Target, methylmalonyl-CoA mutase from Alphaproteobacteria (possibly a single domain of the enzyme): MRQDEGLTRSVTRVLLVQLGNPVGDEIAQVVARSLRDLGVDVVYGGLQDSLQDIVQAAMQEDVDVVGVQLDSGNALDVSEKIGGQLSGIKVVQLAPNMTVEEAVTVIKEAGA

Starting design, a 68-residue minibinder: SKYEEAFDRIVKELGFDLEDFEDLKERMMKRVEAGMPDKEYYFESAKNKNSEELSKAVLAEFKRLRAQ

Folding the sequences together gives this model.
Amino acid sequence: MRQDEGLTRSVTRVLLVQLGNPVGDEIAQVVARSLRDLGVDVVYGGLQDSLQDIVQAAMQEDVDVVGVQLDSGNALDVSEKIGGQLSGIKVVQLAPNMTVEEAVTVIKEAGA
Amino acid sequence: SKYEEAFDRIVKELGFDLEDFEDLKERMMKRVEAGMPDKEYYFESAKNKNSEELSKAVLAEFKRLRAQ
């Protein structure tokens, strides 16, 4: 057997984006590069204007996981707002105080 | 298309191999088909660390081509 082809297209694909003010977005770039170094395909979408733009990007790029960084102090629950529109795609919100290692772990676990 | 030709040209100009960027090319051509050739996404690939540099250069050229 073999398997698989759709089965063994085995590289997790992640959309990494920020919503809001980009101040402090350097962690997202470091996370993207760390994920790549660990064998994850990353679409680094950077700053997005709205939740709807994030939904469009996730569907268009056919990702497994969406990682979203918000401004410090933003209480928006992204999974609550858009999770129903992204069936089959896991949504991960990157907390303002996460380390790079924590963010990488959460994203990788979401894609497992 | 002019976007596909531009992609291939820039890969060559940067000294990269097209074979290393087949997935990135497919994804960027899907954006062209969707009417968004210059949507600013930067790509990172497990197989090729040059994806970010290439995608930035290609997006700048797609933006120029769309403005014509």
């Amino acid at each position: 057997m073999r398997q698989d082809e759709g089965l063994t297209r085995s590289v997790t694909r992640v959309l990494l984006v920020q919503l809001g003010n980009p101040v402090g977005d350097e962690i997202a770039q470091v996370v993207a590069r760390s994920l790549r170094d660990l064998g994850v395909d990353v679409v680094y979408g950077g700053l997005q204007d709205s939740l709807q733009d994030i939904v469009q990007a996730a569907m268009q790029e056919d990702v497994d996981v969406v990682g979203v960084q918000l401004d410090s102090g933003n209480a928006l629950d992204v999974s609550e707002k858009i999770g129903g529109q992204l069936s089959g795609i896991k949504v991960v919100q990157l907390a303002p105080n996460m380390t790079v290692e924590e963010a990488v772990t959460v994203i990788k676990e979401a894609g497992a | 298309s002019k976007y596909e030709e531009a992609f291939d040209r820039i890969v060559k100009e940067l000294g990269f191999d097209l074979e290393d960027f087949e997935d990135l090319k497919e994804r960027m051509m899907k954006r062209v088909e969707a009417g968004m050739p210059d949507k600013e996404y930067y790509f990172e690939s497990a197989k090729n660390k040059n994806s970010e540099e290439l995608s930035k250069a290609v997006l700048a050229e797609f933006k120029r081509l769309r403005a014509q």

The site centred on an exposed strand of the target, running from Asp41 to Tyr44. On one side lay a helix carrying Gln29, Ala32, Arg33, Arg36 and Asp37, and on the other lay Arg13 and a helix carrying Ala57 and Glu61. All structures and effects on binding described here were computed, and none was measured.

The starting binder paired its own short strand, residues 42 to 44, with the target's, and its second and third helices added salt bridges on either side. Each round mutated the best design so far, called the template.

## Round 1: E22A and N50D

E22A with N50D was predicted to impair binding. Neither Glu22, in the binder's second helix, nor Asn50, in its third, had held a steady contact with the target, yet the variant could not be placed on it with confidence. The contacts did not explain the loss, and the starting design remained the template.

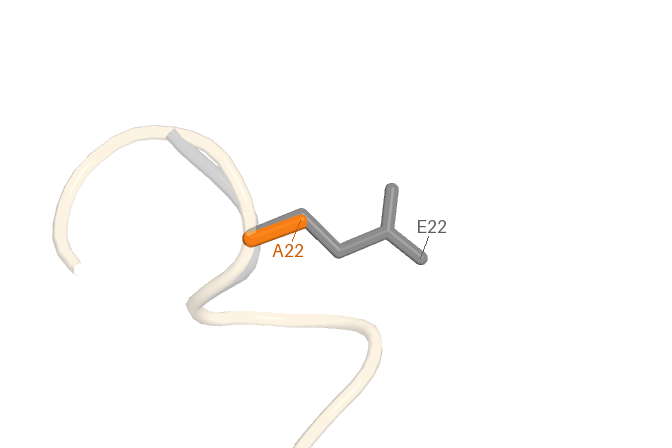
E22A overlaid on the template's pose, with no target residue near enough to draw; close-ups show old side chains in gray, new ones in orange and target residues in blue. These views use one predicted model apiece and draw its polar contacts as dashes; only those that persist from model to model count as bonds in the text.

## Round 2: S45P

S45P appeared to weaken binding in the model. The binder's Ser45, in the loop just after its strand, had only grazed the target's Arg36 and Asp41, and with proline there no reliable pose emerged. Proline restricts the backbone and lacks an amide hydrogen, so it may have distorted the end of the pairing strand. It was dropped.

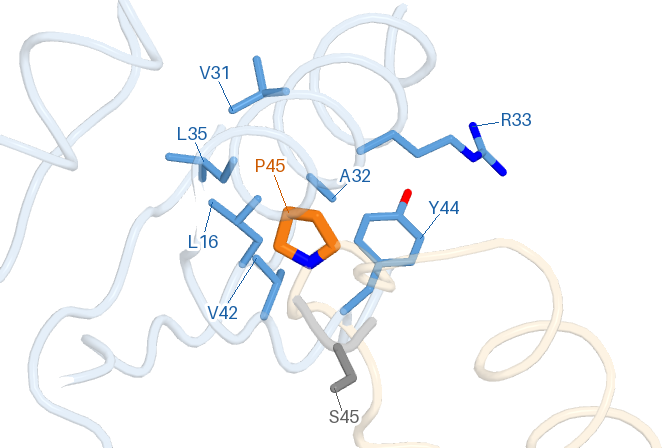
S45P overlaid on the template's pose, with target residues including Ala32, Arg33, Val42 and Tyr44.

## Round 3: D23A and R27Q

With D23A and R27Q, binding was expected to decrease. In the binder's second helix, Asp23 had formed a salt bridge with the target's Arg13. Arg27 had rested against that arginine despite their like charges, while engaging the target's Glu61 through a salt bridge and a backbone hydrogen bond. The variant's position was uncertain, plausibly because neutral residues could not keep these charge pairs, and the template stayed.

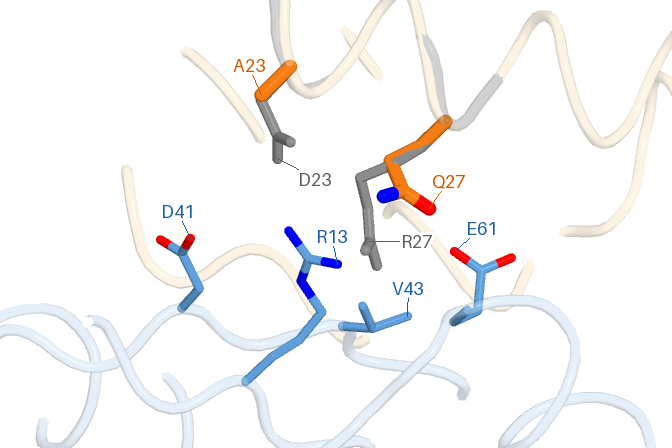
D23A and R27Q overlaid on the template's pose, near the target's Arg13, Asp41, Val43 and Glu61.

## Round 4: Y42L and E44K

Y42L and E44K together hurt predicted binding. Both sat in the binder's strand, where Tyr42 had paired with and packed against the target's Tyr44. Glu44 had paired with the target's Val42 backbone and formed a salt bridge with Arg36. The variant had no dependable pose and was discarded. Lysine may have been repelled by Arg36, although the loss of the ring at 42 could also have mattered.

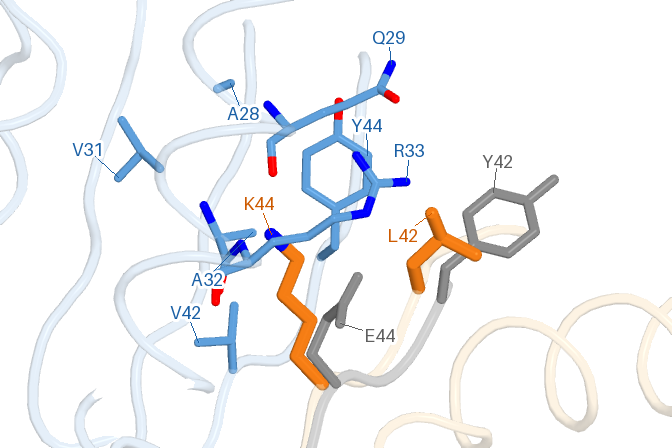
Y42L and E44K overlaid on the template's pose, with the target's Gln29, Ala32, Arg33, Val42 and Tyr44.

## Round 5: F43Y

F43Y was a probable wash for predicted binding. The binder's Phe43, in the middle of its strand, had packed on the target's Val43. Tyrosine kept that contact, and also leaned on and hydrogen-bonded to the target's Glu61. The added hydroxyl suited its neighbour but brought no clear gain, so the template kept phenylalanine.

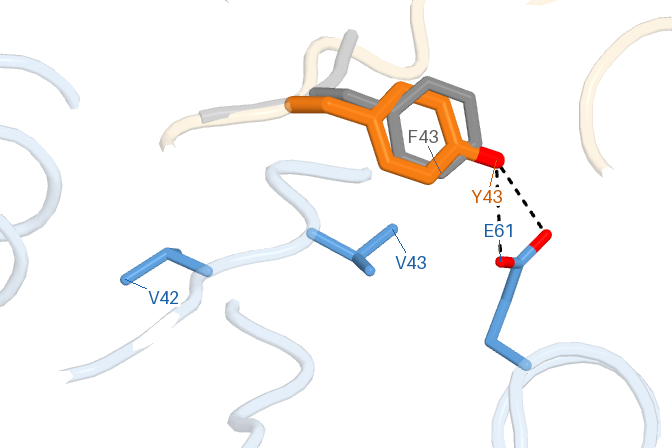
F43Y beside the target's Val42, Val43 and Glu61.

## Round 6: E44Y and K49E

E44Y with K49E appeared to improve modelled binding greatly. The binder's new Tyr44 gave up the salt bridge to the target's Arg36 but kept the backbone pairing with Val42. Its ring packed among the target's Ala32, Arg33, Arg36, Val42 and Tyr44, and it hydrogen-bonded to Gln29, as the binder's Lys56 now did too. In the third helix, Glu49 lost lysine's salt bridge to the target's Asp37 and only brushed Arg36.

An aromatic ring can cover both hydrophobic side chains and the long stems of arginines. That made the tyrosine the likelier source of the gain, though it was not tested alone. Both mutations entered the template.

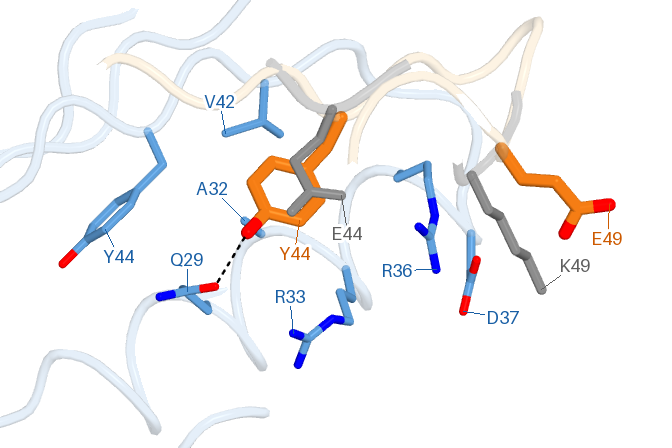
E44Y and K49E among the target's Gln29, Ala32, Arg33, Arg36, Asp37, Val42 and Tyr44.

## Round 7: Y42D and S45M

After Y42D and S45M, binding was expected to fall sharply. The binder's Tyr42 had lain against the target's Tyr44, and in this template Ser45 hydrogen-bonded to the target's Asp41. Aspartate offers little packing surface and is a poor strand former, while methionine cannot replace a hydroxyl. Either could explain why the model found no convincing placement, and neither was kept.

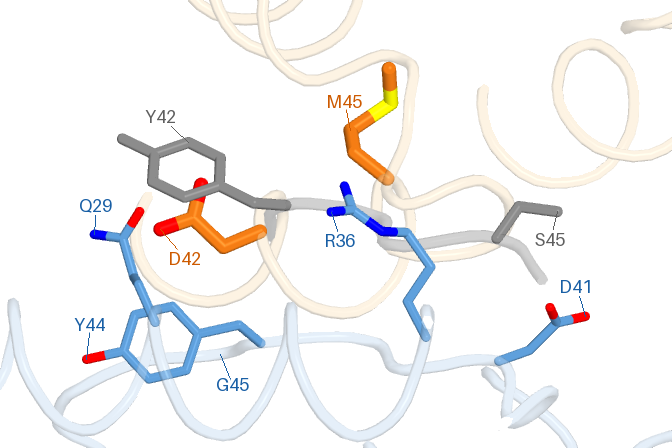
Y42D and S45M overlaid on the template's pose, near the target's Gln29, Arg36, Asp41 and Tyr44.

## Round 8: K47A

K47A hurt predicted binding badly. Lys47, in the loop before the binder's third helix, had made no lasting contact with the target, yet the alanine variant could not be docked with confidence. The contacts offered no explanation, and lysine stayed.

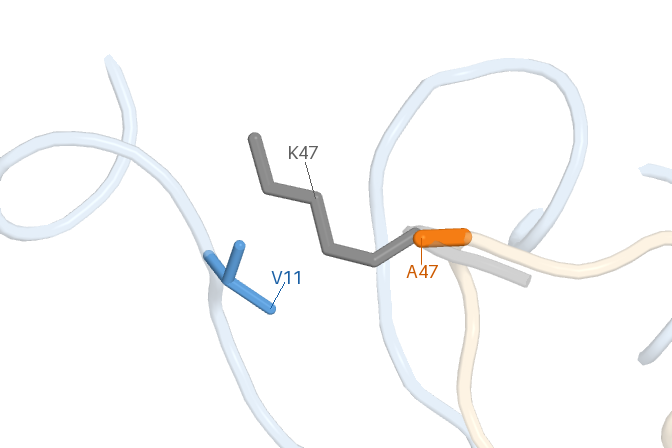
K47A overlaid on the template's pose, with the target's Val11.

## Round 9: Y44K and S45I

Y44K with S45I brought a large predicted impairment. The pair removed the binder's ring from between the target's strand and helix, along with the serine that bonded to the target's Asp41. No trustworthy pose remained. A positive charge beside the target's Arg33 and Arg36 was a plausible cause, but so was a bulky, branched residue at 45. The template was unchanged.

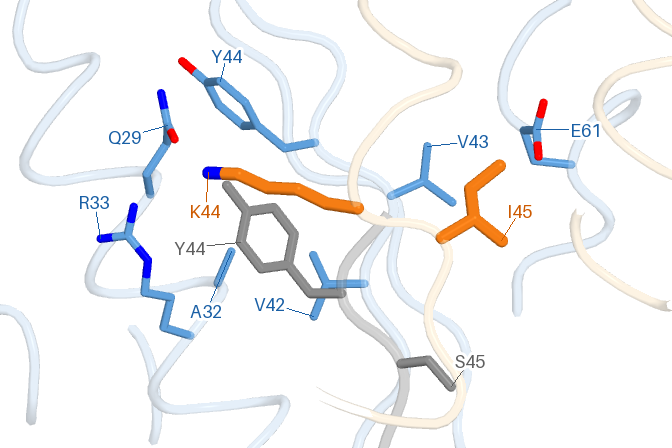
Y44K and S45I overlaid on the template's pose, with target residues including Gln29, Ala32, Arg33, Val42 and Tyr44.

## Round 10: R31S, E40Y and Y44R

R31S, E40Y and Y44R appeared to weaken modelled binding severely. The binder's Arg31, in the second helix, had formed a salt bridge with the target's Glu61, while its loop residue Glu40 had only skimmed the target's Tyr44 and Gly45. The rejected variant's pose was unresolved. It again put a positive residue at 44, facing the target's arginines, though the blame could not be divided among the three mutations.

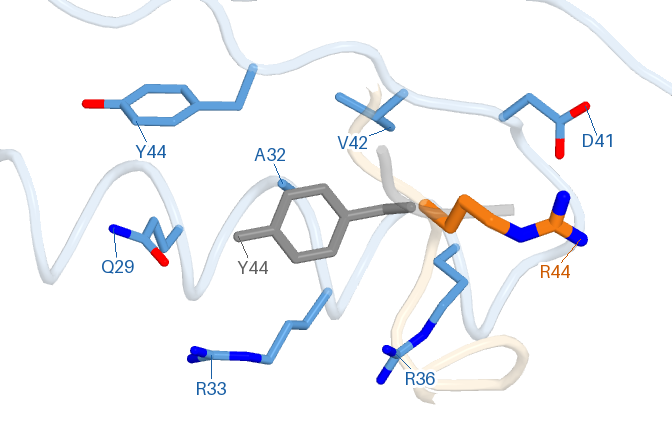
Y44R overlaid on the template's pose, with target residues including Gln29, Arg33, Arg36 and Val42.

## Round 11: Y42W

With Y42W, binding was expected to stay level with the template. Tryptophan preserved the backbone pairing and packing with the target's Tyr44 and also reached Gln29. Meanwhile, the binder's Tyr41 lost its packing on the target's Gly45 and Ala57. The gain and loss may have cancelled, and Tyr42 was retained.

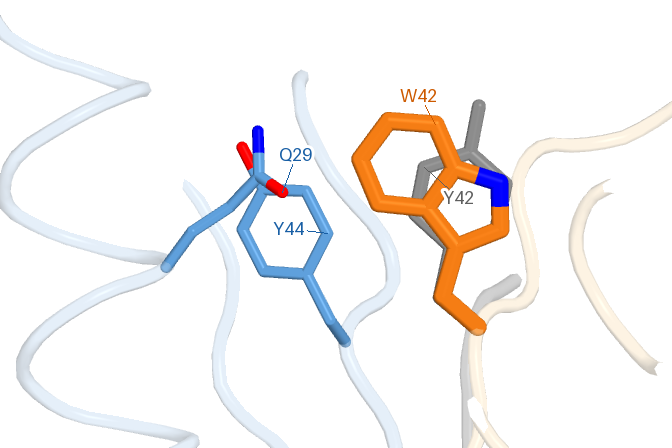
Y42W next to the target's Gln29 and Tyr44.

## Round 12: E52W

E52W hurt computed binding. Glu52, in the binder's third helix, had packed on the target's Arg33 and formed salt bridges with Arg33 and Arg36. Tryptophan instead lay against the target's Gln29 and Tyr44, and the binder's Tyr44 and Lys56 both lost their hydrogen bonds to Gln29. The new packing apparently did not repay the lost polar contacts, so glutamate stayed.

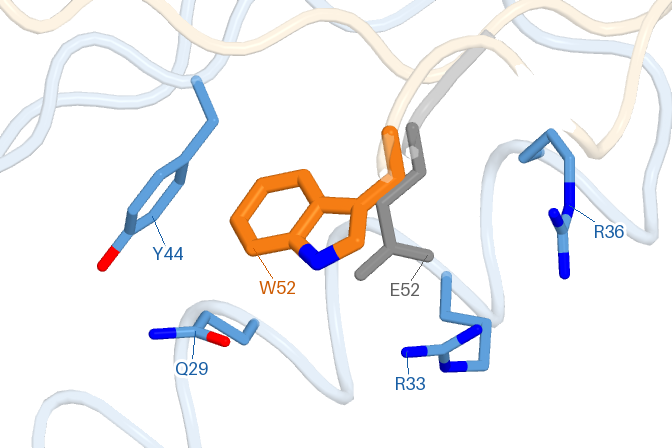
E52W with the target's Gln29, Arg33, Arg36 and Tyr44.

## Round 13: F43Y

F43Y, tried on the current template, was a probable improvement in predicted binding. As in round 5, tyrosine kept the packing on the target's Val43 and added packing and a hydrogen bond with Glu61. The binder's Ser45 lost its hydrogen bond to the target's Asp41.

The mutation's own contacts were the same both times and did not explain the different outcome. Its value may have depended on the mutations from round 6. Tyr43 joined the template.

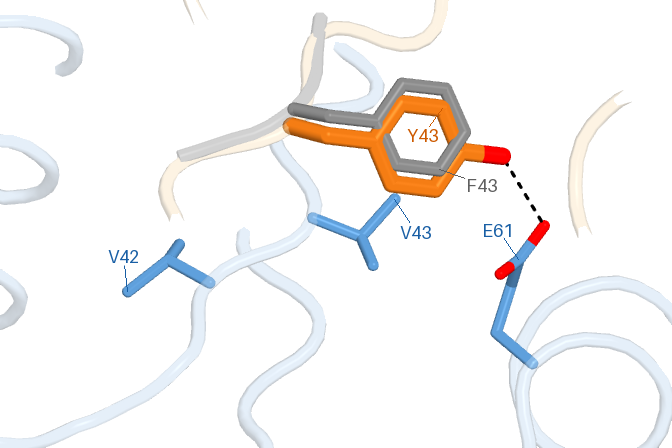
F43Y with the target's Val42, Val43 and Glu61.

## Round 14: Y41M, E49K and L59N

Y41M, E49K and L59N appeared to strengthen binding in the model. In the binder loop before the strand, flexible Met41 kept tyrosine's packing on the target's Val43 and Gly45, and traded Ala57 for Leu15. The restored Lys49 regained its salt bridge with the target's Asp37 and packed on Arg36. Position 59, in the third helix, made no steady contact as either residue.

Elsewhere, the binder's Arg31 hydrogen-bonded to the target's Gln60, its Met36 packed on Gln56, and its Lys39 formed a salt bridge with Asp49. No single mutation could be credited, and all three were carried forward.

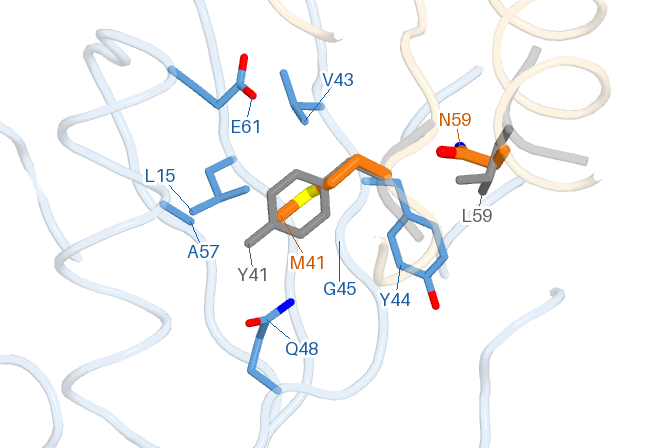
Y41M and L59N, with target residues including Leu15, Val43, Gly45 and Ala57.

## Round 15: K39N, S45K and K47N

With K39N, S45K and K47N, binding was expected to drop steeply. All three sat in binder loops. Lys39 had paired with the target's Asp49, while Ser45 had lightly touched Arg36 and Asp41, and Lys47 had just reached Asp41. The model could not settle on a placement, and the template stood. The lost salt bridge may have contributed, but changes at 45 and 47 had each lowered predicted binding alone.

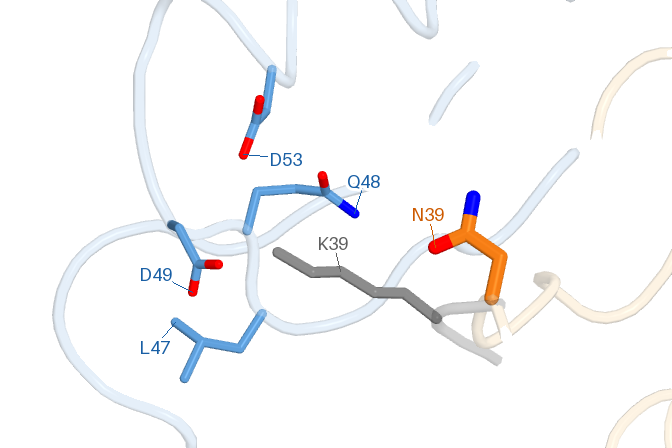
K39N overlaid on the template's pose, near the target's Leu47, Gln48, Asp49 and Asp53.

## Round 16: M36Q and N50D

M36Q with N50D helped predicted binding. The binder's loop residue Met36 had packed on the target's Gln56, which glutamine only grazed, and position 50 still had no steady contact. The binder's Lys39 swapped its salt bridge with the target's Asp49 for a hydrogen bond to Gln48. Its Arg31 and Tyr44 lost their hydrogen bonds to Gln60 and Gln29, respectively.

These contacts did not account for the gain. N50D had also been in the weaker variant of round 1, so its own effect remained unclear. Both mutations were kept.

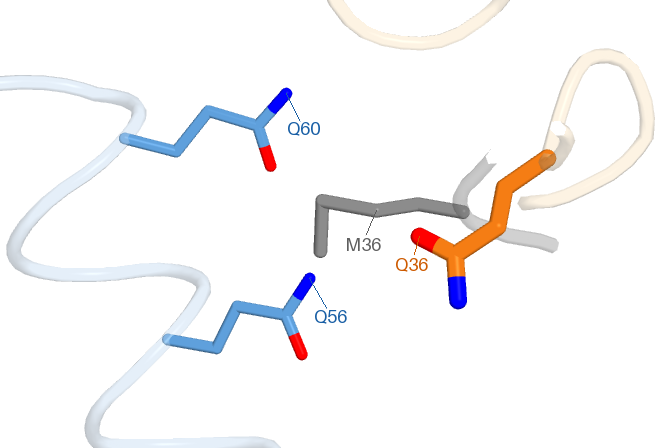
M36Q near the target's Gln56 and Gln60.

## The resulting design

The round 16 variant was the best overall: SKYEEAFDRIVKELGFDLEDFEDLKERMMKRVEAGQPDKEMYYYSAKNKDSEELSKAVNAEFKRLRAQ

It differed from the start by M36Q, Y41M, F43Y, E44Y, N50D and L59N. Its interface was modelled with confidence, and its predicted binding was far better than the starting design's.

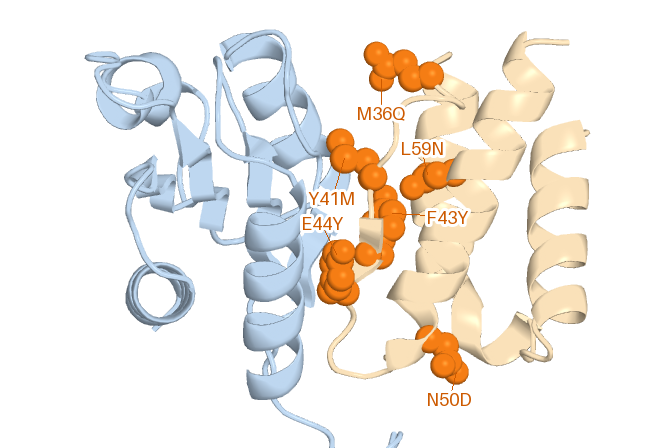
The final complex, with the target in pale blue, the binder in pale orange and side chains that differ from the start as orange spheres.

## What this target wants

The predictions favored a binder strand paired with the target's Val42 and Tyr44 and lined with aromatic residues. Binder position 42 took tyrosine or tryptophan against the target's Tyr44, and position 43 suited a tyrosine reaching from Val43 to Glu61. At 44, the best designs placed tyrosine against the target's Ala32, Arg33 and Arg36. Just before the strand, methionine at 41 covered the target's Val43 and Gly45.

Around that core, the predictions favored matched charges: the binder's Asp23 for Arg13, Arg27 and Arg31 for Glu61, Lys49 for Asp37, and Glu52 for Arg33 and Arg36. They disfavored tryptophan at 52 and, in combined mutations only, a positive residue at 44, a non-aromatic one at 42, or neutral ones at 23 and 27. They also favored leaving the binder's Ser45 and Lys47 alone: both made little contact with the target, yet every variant that replaced either was predicted to bind worse.